# Side-chain substitutions in a minibinder against an AraC effector-binding domain

The starting design was an 88-residue minibinder with three helices, set against an AraC effector-binding domain-containing protein from Serinicoccus. The structures and binding effects described here were all computed, and none was measured.

Target sequence: MTEHAPALVTVDPRHAAVVSGLGLPAEEVRSFFDSAFRTLHRQLESQHLTPAGPAFAWFLGPPGDTTDVQVGHEIDLSFVPTAPVDTLQLPGGQAAQLVHEGSYDDLGRSWQRLVDWVRSQGLDSGGGLLEEYLTEPGPDVDPDTVRTRLSWFVTRQE

Starting design: SKLEEEAIELIMEAFEIAEEVLELIREKDPEKAHEIRILFIQLIFIVISFMKGEDPEEIIKLLEKLMKKFEKLMEEVDDEEDDDDDDD

The two are predicted to dock like this:
Amino acid sequence: MTEHAPALVTVDPRHAAVVSGLGLPAEEVRSFFDSAFRTLHRQLESQHLTPAGPAFAWFLGPPGDTTDVQVGHEIDLSFVPTAPVDTLQLPGGQAAQLVHEGSYDDLGRSWQRLVDWVRSQGLDSGGGLLEEYLTEPGPDVDPDTVRTRLSWFVTRQE
Amino acid sequence: SKLEEEAIELIMEAFEIAEEVLELIREKDPEKAHEIRILFIQLIFIVISFMKGEDPEEIIKLLEKLMKKFEKLMEEVDDEEDDDDDDD
């Protein structure tokens, strides 16, 4: 089981619907997530579609005191977006990946572990930071069992 | 070199401070815990820039700015203690 161990994986490109938040102060990101997913889910429901994969957040850099992020789902090719929802292709290629189990509040520790691991492997970063929320929310979900997949896309191929 | 070593030390310090702030605040205000988690993401992008060879002086400036945000969040907790008015 590699659930809690970093690994280098190869992933396929994925068709996704997203809502973009640019230049967000940290304190506004949660409300952005809530609004963005509500909008996306409404559009999916109006077309009688369901997400084709887990909810995700794709953090785009650059370093600074604001956050650029796109949130969304993998979706069926039949989905027709209406603003502010757009479609894009999540990149394929090499990613350093780690599955975090536990509260979202502790995701920073797991990101730190993943970055430290990438440094130890001599890999270079070239892409964004992807969080995939693998556990469906619900009233009976134990927060300590929530799983989030962290992916850091790398550009160097050996 | 010397600035690169200083940047590394500040990165380590920033992670430690972020952890302390998160532990202090998470029970008091879950919304602020989410804010702190996003600040962790900002810290990770600074680390990525450092790994890509960005100028250590710029890395240090970004780290200091981020650490001031953590210090402000710590001060919000300390405001509940009220500094005594010792100067009276």
């Amino acid at each position: 089981m590699t659930e809690h161990a970093p690994a280098l994986v190869t992933v396929d490109p994925r068709h996704a619907a997203v809502v973009s938040g640019l230049g967000l102060p940290a304190e506004e990101v949660r409300s952005f997530f809530d609004s963005a997913f509500r909008t996306l889910h409404r559009q999916l429901e109006s077309q009688h579609l369901t997400p084709a994969g887990p909810a995700f957040a794709w953090f785009l850099g650059p370093p600074g005191d604001t956050t650029d992020v796109q949130v969304g789902h993998e979706i069926d090719l039949s989905f027709v977006p209406t603003a502010p929802v757009d479609t894009l292709q999540l990149p394929g290629g090499q990613a350093a990946q780690l599955v975090h189990e536990g509260s979202y509040d502790d995701l920073g520790r797991s990101w730190q572990r993943l970055v430290d691991w990438v440094r130890s492997q001599g890999l270079d970063s070239g892409g964004g930071l992807l969080e995939e929320y693998l556990t469906e929310p619900g009233p009976d979900v134990d927060p300590d069992t929530v799983r989030t997949r962290l992916s850091w896309f790398v550009t160097r191929q050996e | 070199s010397k600035l690169e070593e200083e940047a590394i030390e500040l990165i380590m310090e920033a992670f430690e401070i972020a952890e302390e702030v998160l532990e202090l605040i998470r029970e008091k205000d879950p919304e602020k815990a989410h804010e702190i988690r996003i600040l962790f993401i900002q810290l990770i992008f600074i680390v990525i820039s450092f790994m890509k060879g960005e100028d250590p002086e710029e890395i240090i400036k970004l780290l200091e700015k981020l650490m001031k945000k953590f210090e402000k969040l710590m001060e919000e907790v300390d405001d509940e203690e009220d500094d005594d008015d010792d100067d009276d």

Helix 2 formed most of the interface. Its I38, I41, I44, F45 and I48 lay along a hydrophobic surface that included target F59, W111, L129 and W152, while its R37 paired with target E131 and its Q42 hydrogen-bonded to target T67. Helix 1 ran beside the target helix bearing D105, R109 and Q112, and helix 3 met the target loop at P63 and D65.

## 1. E35→D and R37→E

The variant carrying E35→D and R37→E ranked far worse than the starting design. Binder R37 had formed a salt bridge with target E131 and a hydrogen bond to the backbone of target Y104. Glutamate lost both and put like charges together, a plausible cause, although the shorter binder D35 also lost contact with target A26.

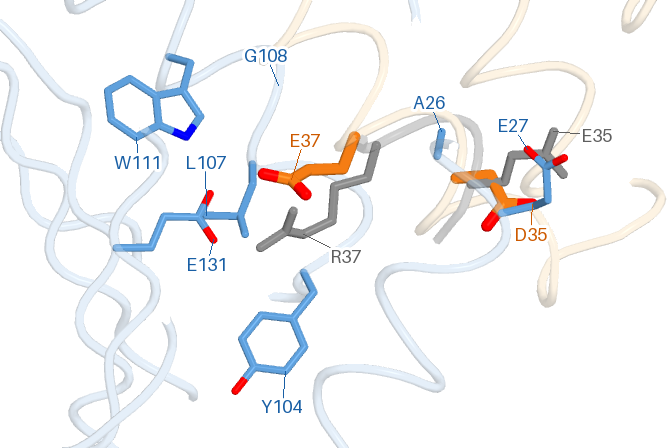
R37→E and E35→D, with old side chains in gray, new ones in orange, and target residues including E27, Y104 and E131 in blue. In every panel, a dashed line is a polar contact in that particular model; the discussion ignores those that don't recur across predictions.

## 2. E23→G and F40→Y

Together, E23→G and F40→Y were predicted to be harmless, but brought no gain and were not kept. Tyrosine rested on target G108 as phenylalanine had. Glycine gave up a salt bridge to target R109, perhaps affordable because binder E19 also paired with that arginine.

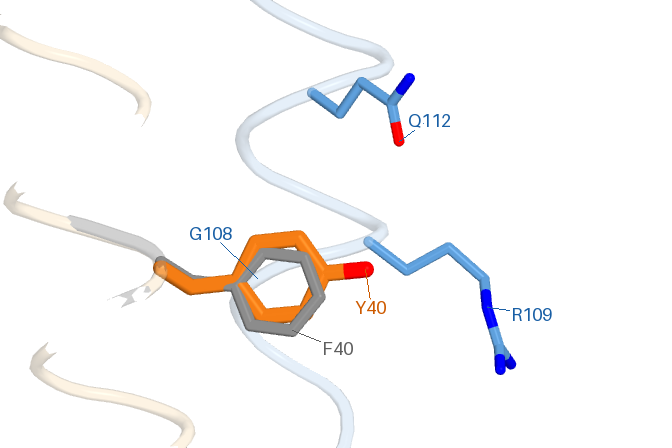
F40→Y beside target G108, R109 and Q112.

## 3. F15→Q and A33→Q

With F15→Q and A33→Q, the ranking hardly moved. Binder Q15 replaced packing against target Q112 with a hydrogen bond, apparently an even exchange, and binder Q33 stayed against target D105.

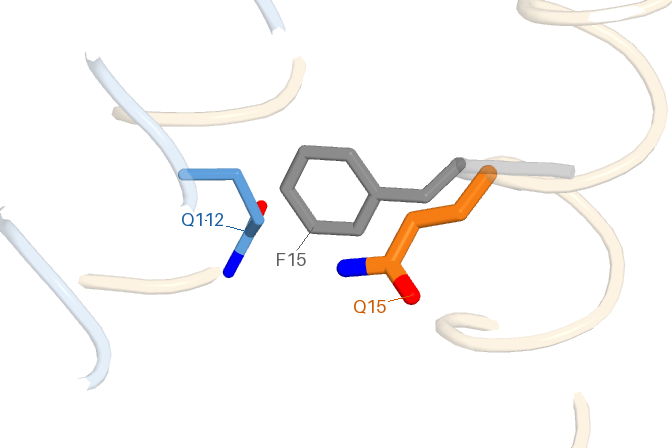
F15→Q next to target Q112.

## 4. Q42→E and L62→A

The modelled interface deteriorated sharply with Q42→E and L62→A. Binder Q42 had touched target D65 and hydrogen-bonded to target T67; glutamate lay against target P63 instead, while alanine lost the leucine's contact with that proline. A carboxylate, lacking the amide's donor group, may suit this acidic loop poorly, but the pair did not separate the causes.

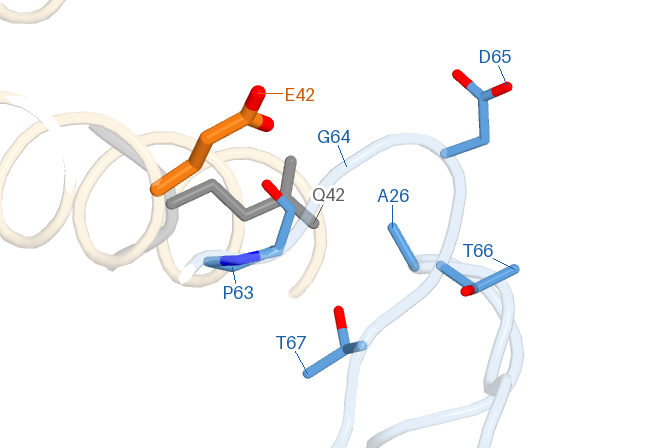
Q42→E by target P63, D65 and T67.

## 5. L39→R and F45→R

Introducing L39→R and F45→R left predicted binding about the same. Binder F45 had spread across target F59, L60, G61, P63 and L129, whereas arginine retained only the proline. A new salt bridge from binder R39 to target E27 may have offset any cost.

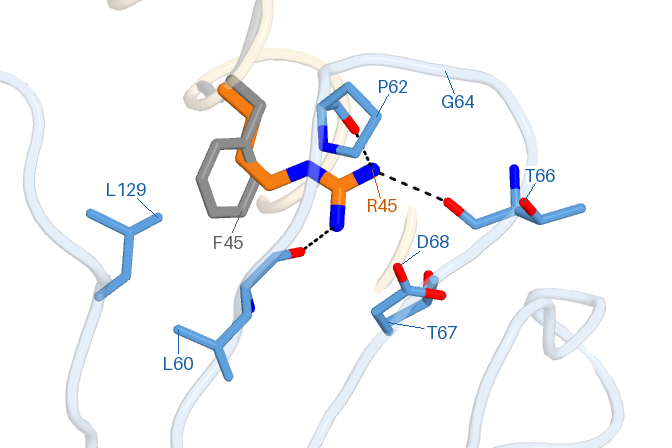
F45→R among target L60, P62, G64 and L129.

## 6. I8→E and F40→W

The substitutions I8→E and F40→W were predicted to be helpful, and this variant became the current lead. The larger indole extended from target G108 onto R109, plausibly because glycine leaves room for a flat ring against the helix. Binder position 8, previously without a lasting contact, now grazed the oppositely charged target R119. Either change could have contributed.

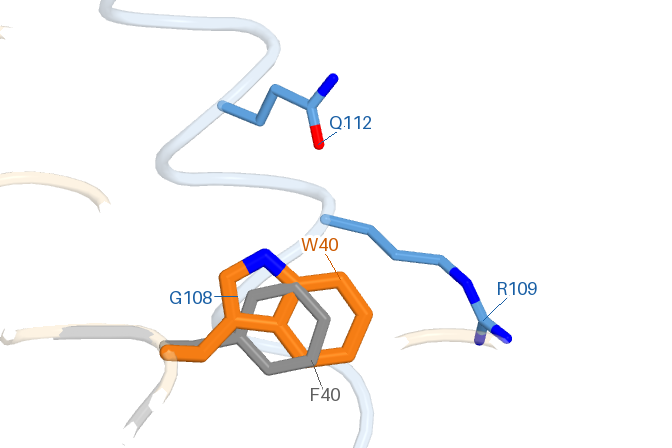
F40→W alongside target G108, R109 and Q112.

## 7. E35→P and R37→F

Combining E35→P with R37→F was predicted to weaken binding greatly relative to the current lead. Phenylalanine lay against target F59, L107 and E131 but could not replace the salt bridge to the last. Proline lost contact with target A26 and, having no backbone NH, may also have strained helix 2.

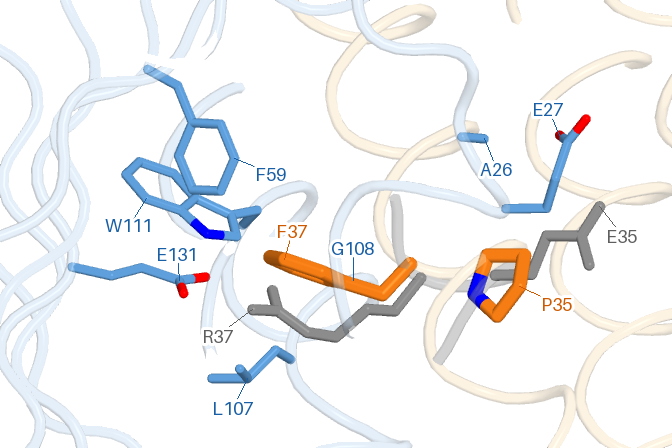
R37→F and E35→P with target E27, F59, L107 and E131.

## 8. V47→A and K69→E

The variant with V47→A and K69→E ranked level with the current lead. Alanine dropped a marginal contact with target V115. Glutamate lost the lysine's hydrogen bond to the backbone of target D65 and brought a like charge near that residue, so the contacts do not readily explain the tolerance.

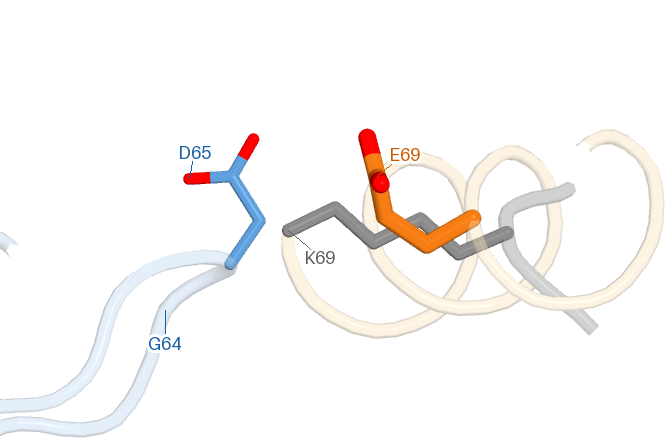
K69→E near target G64 and D65.

## 9. E19→R and R37→Y

The pairing of E19→R and R37→Y was predicted to be harmful. Binder R19 still touched target R109 but without the salt bridge, and tyrosine offered target E131 a hydrogen bond in place of a complementary charge. Either lost ion pair could have accounted for the decline.

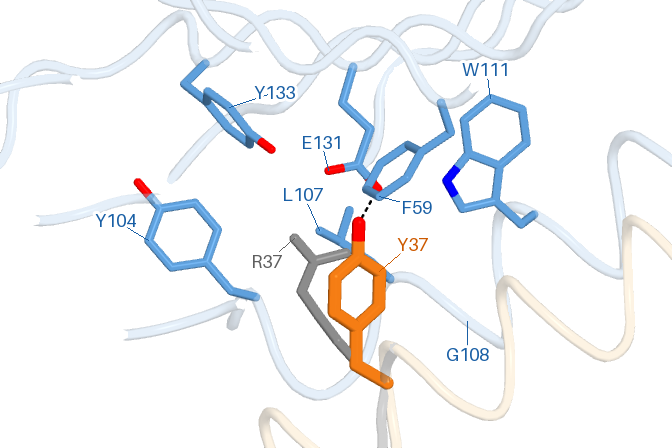
R37→Y amid target L107, W111, E131 and Y133.

## 10. A33→L and L62→R

Little changed in the ranking with A33→L and L62→R. Binder L33 remained against target D105, while binder R62 lost the contact with target P63. That loss being tolerated here, Q42→E became the likelier source of harm in variant 4.

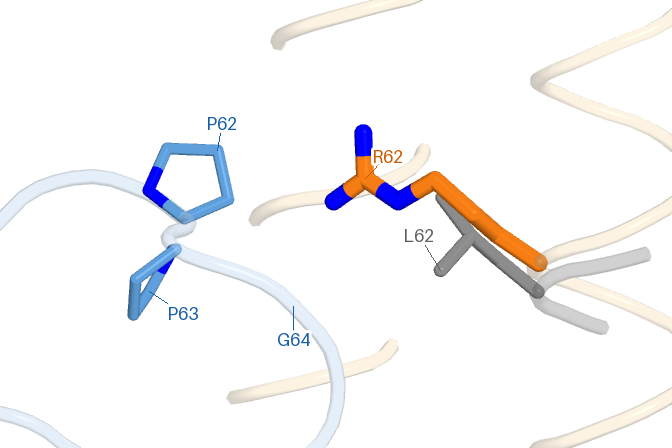
L62→R beside target P62, P63 and G64.

## 11. E35→I and I41→M

With E35→I and I41→M the modelled interface improved, and both joined the current lead. Isoleucine preserved packing against target A26 and E27 while removing a negative charge beside the latter, which probably relieved repulsion. The flexible methionine kept target F59 and W111 and also reached target L129, a contact that binder I44 gave up.

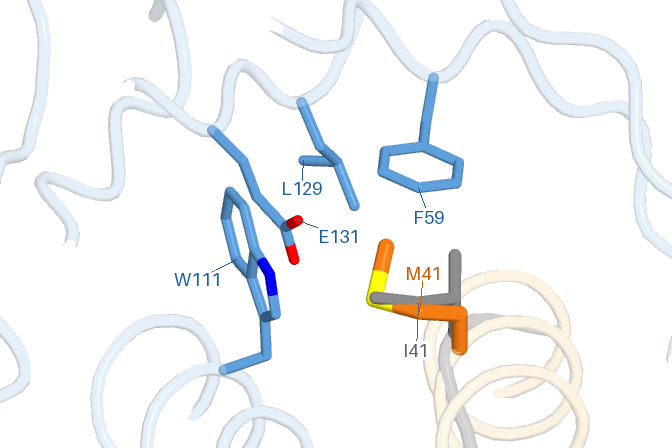
I41→M among target F59, W111, L129 and E131.

## 12. E31→L and F45→V

The substitutions E31→L and F45→V were predicted to be harmless and were not retained. Leucine forfeited a salt bridge with target R30, and valine kept only target P63 from the phenylalanine's broad footprint. As in variant 5, the ring seemed less important than its contacts implied.

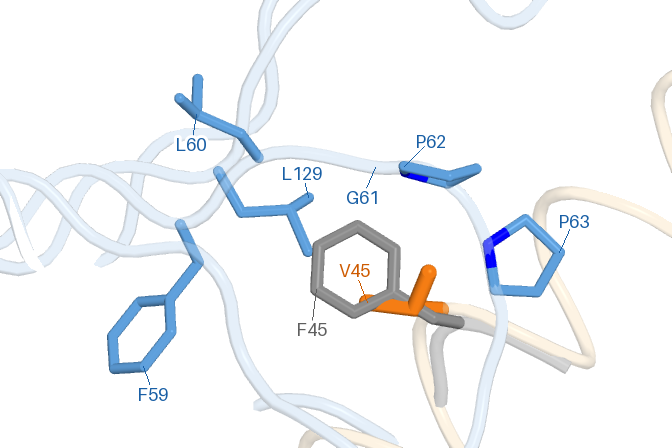
F45→V with target F59, the L60–P63 stretch and L129.

## 13. M41→I and K52→A

The reversion M41→I, made with K52→A, had no clear effect on predicted binding, so the current lead kept methionine. Target L129 passed back from binder position 41 to binder I44, and alanine only brushed target S125, as lysine had. This suggested that E35→I had supplied much of the gain in variant 11.

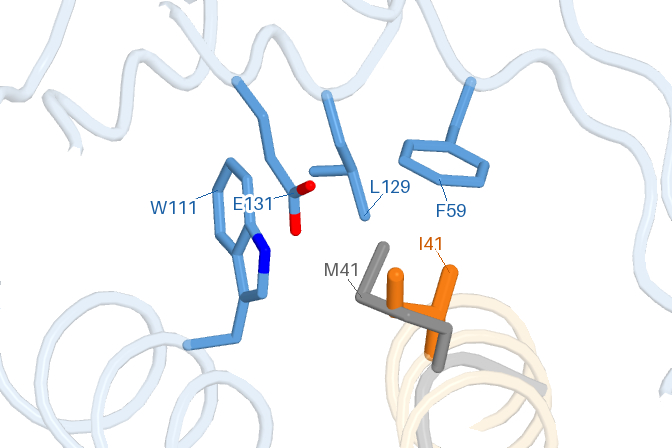
M41→I near target F59, W111 and L129.

## 14. E19→R and L22→V

A variant bearing E19→R and L22→V ranked about the same as the current lead. Binder R19 again lost the salt bridge to target R109, valine stayed on target D105, and binder R26 switched its pairing from target D106 to D105. Unless that rearrangement masked a cost, the harm in variant 9 probably came from R37→Y.

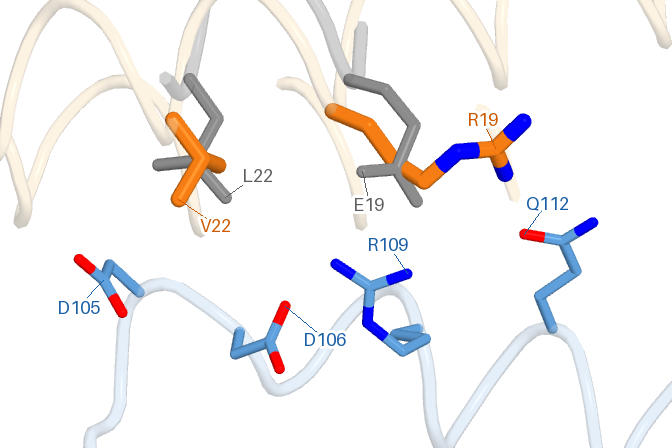
E19→R and L22→V facing target D105, D106, R109 and Q112.

## 15. F45→M and K65→N

Predicted binding was essentially unchanged by F45→M and K65→N. Methionine maintained nonpolar contact with target F59, P63 and L129, though not L60 or G61. Asparagine exchanged the salt bridge to target D65 for a hydrogen bond, so each replacement preserved part of its predecessor's role.

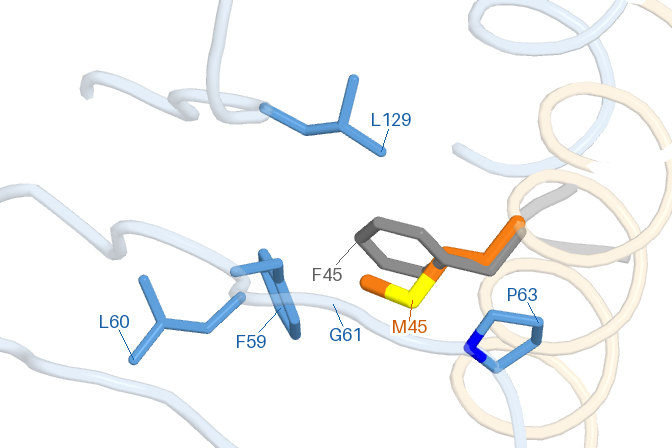
F45→M beside target F59, P63 and L129.

## 16. F15→N and I48→Y

The modelled interface neither improved nor deteriorated appreciably with F15→N and I48→Y, and neither was adopted. Asparagine hydrogen-bonded to target Q112, as glutamine had earlier. Tyrosine kept target W152 but traded target V115 and L129 for S125; binder V47 and I44 took up the vacated contacts, which may have compensated.

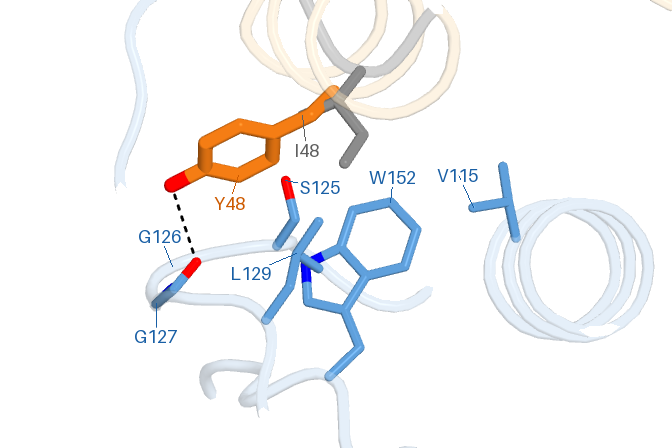
I48→Y among target V115, S125, L129 and W152.

## The final design and what the predictions favor

The best design was variant 11, which carried I8→E, E35→I, F40→W and I41→M. It ranked far better than the starting design, and its interface was predicted with confidence. In the final model, binder E8 formed a salt bridge with target R119, and binder W40 hydrogen-bonded to the backbone of target G108.

Final design: SKLEEEAEELIMEAFEIAEEVLELIREKDPEKAHIIRILWMQLIFIVISFMKGEDPEEIIKLLEKLMKKFEKLMEEVDDEEDDDDDDD

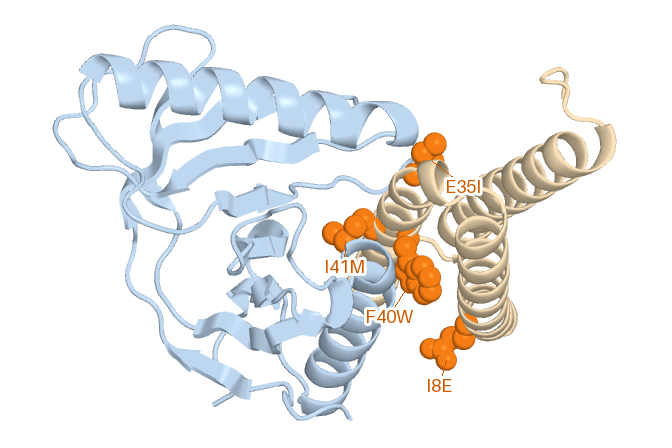
The final complex, with the target pale blue, the binder pale orange and side chains that differ from the start as orange spheres.

The predictions favored a helix presenting nonpolar side chains at binder positions 38, 41, 44 and 48 to the surface around target F59, W111, L129 and W152. Alongside these, they favored arginine at binder position 37, opposite target E131, and a neutral amide at 42, opposite target T67. Gains came with an uncharged, nonpolar residue at binder position 35 and with tryptophan at 40 accompanied by glutamate at 8. Because substitutions were made in pairs, these assignments remain inferences.

Binder positions 15, 33 and 45 accepted varied chemistry, and several peripheral salt bridges appeared dispensable. The predictions argued against removing the positive charge at binder position 37, placing an acid at 42 and, less certainly, putting proline within the main interface helix.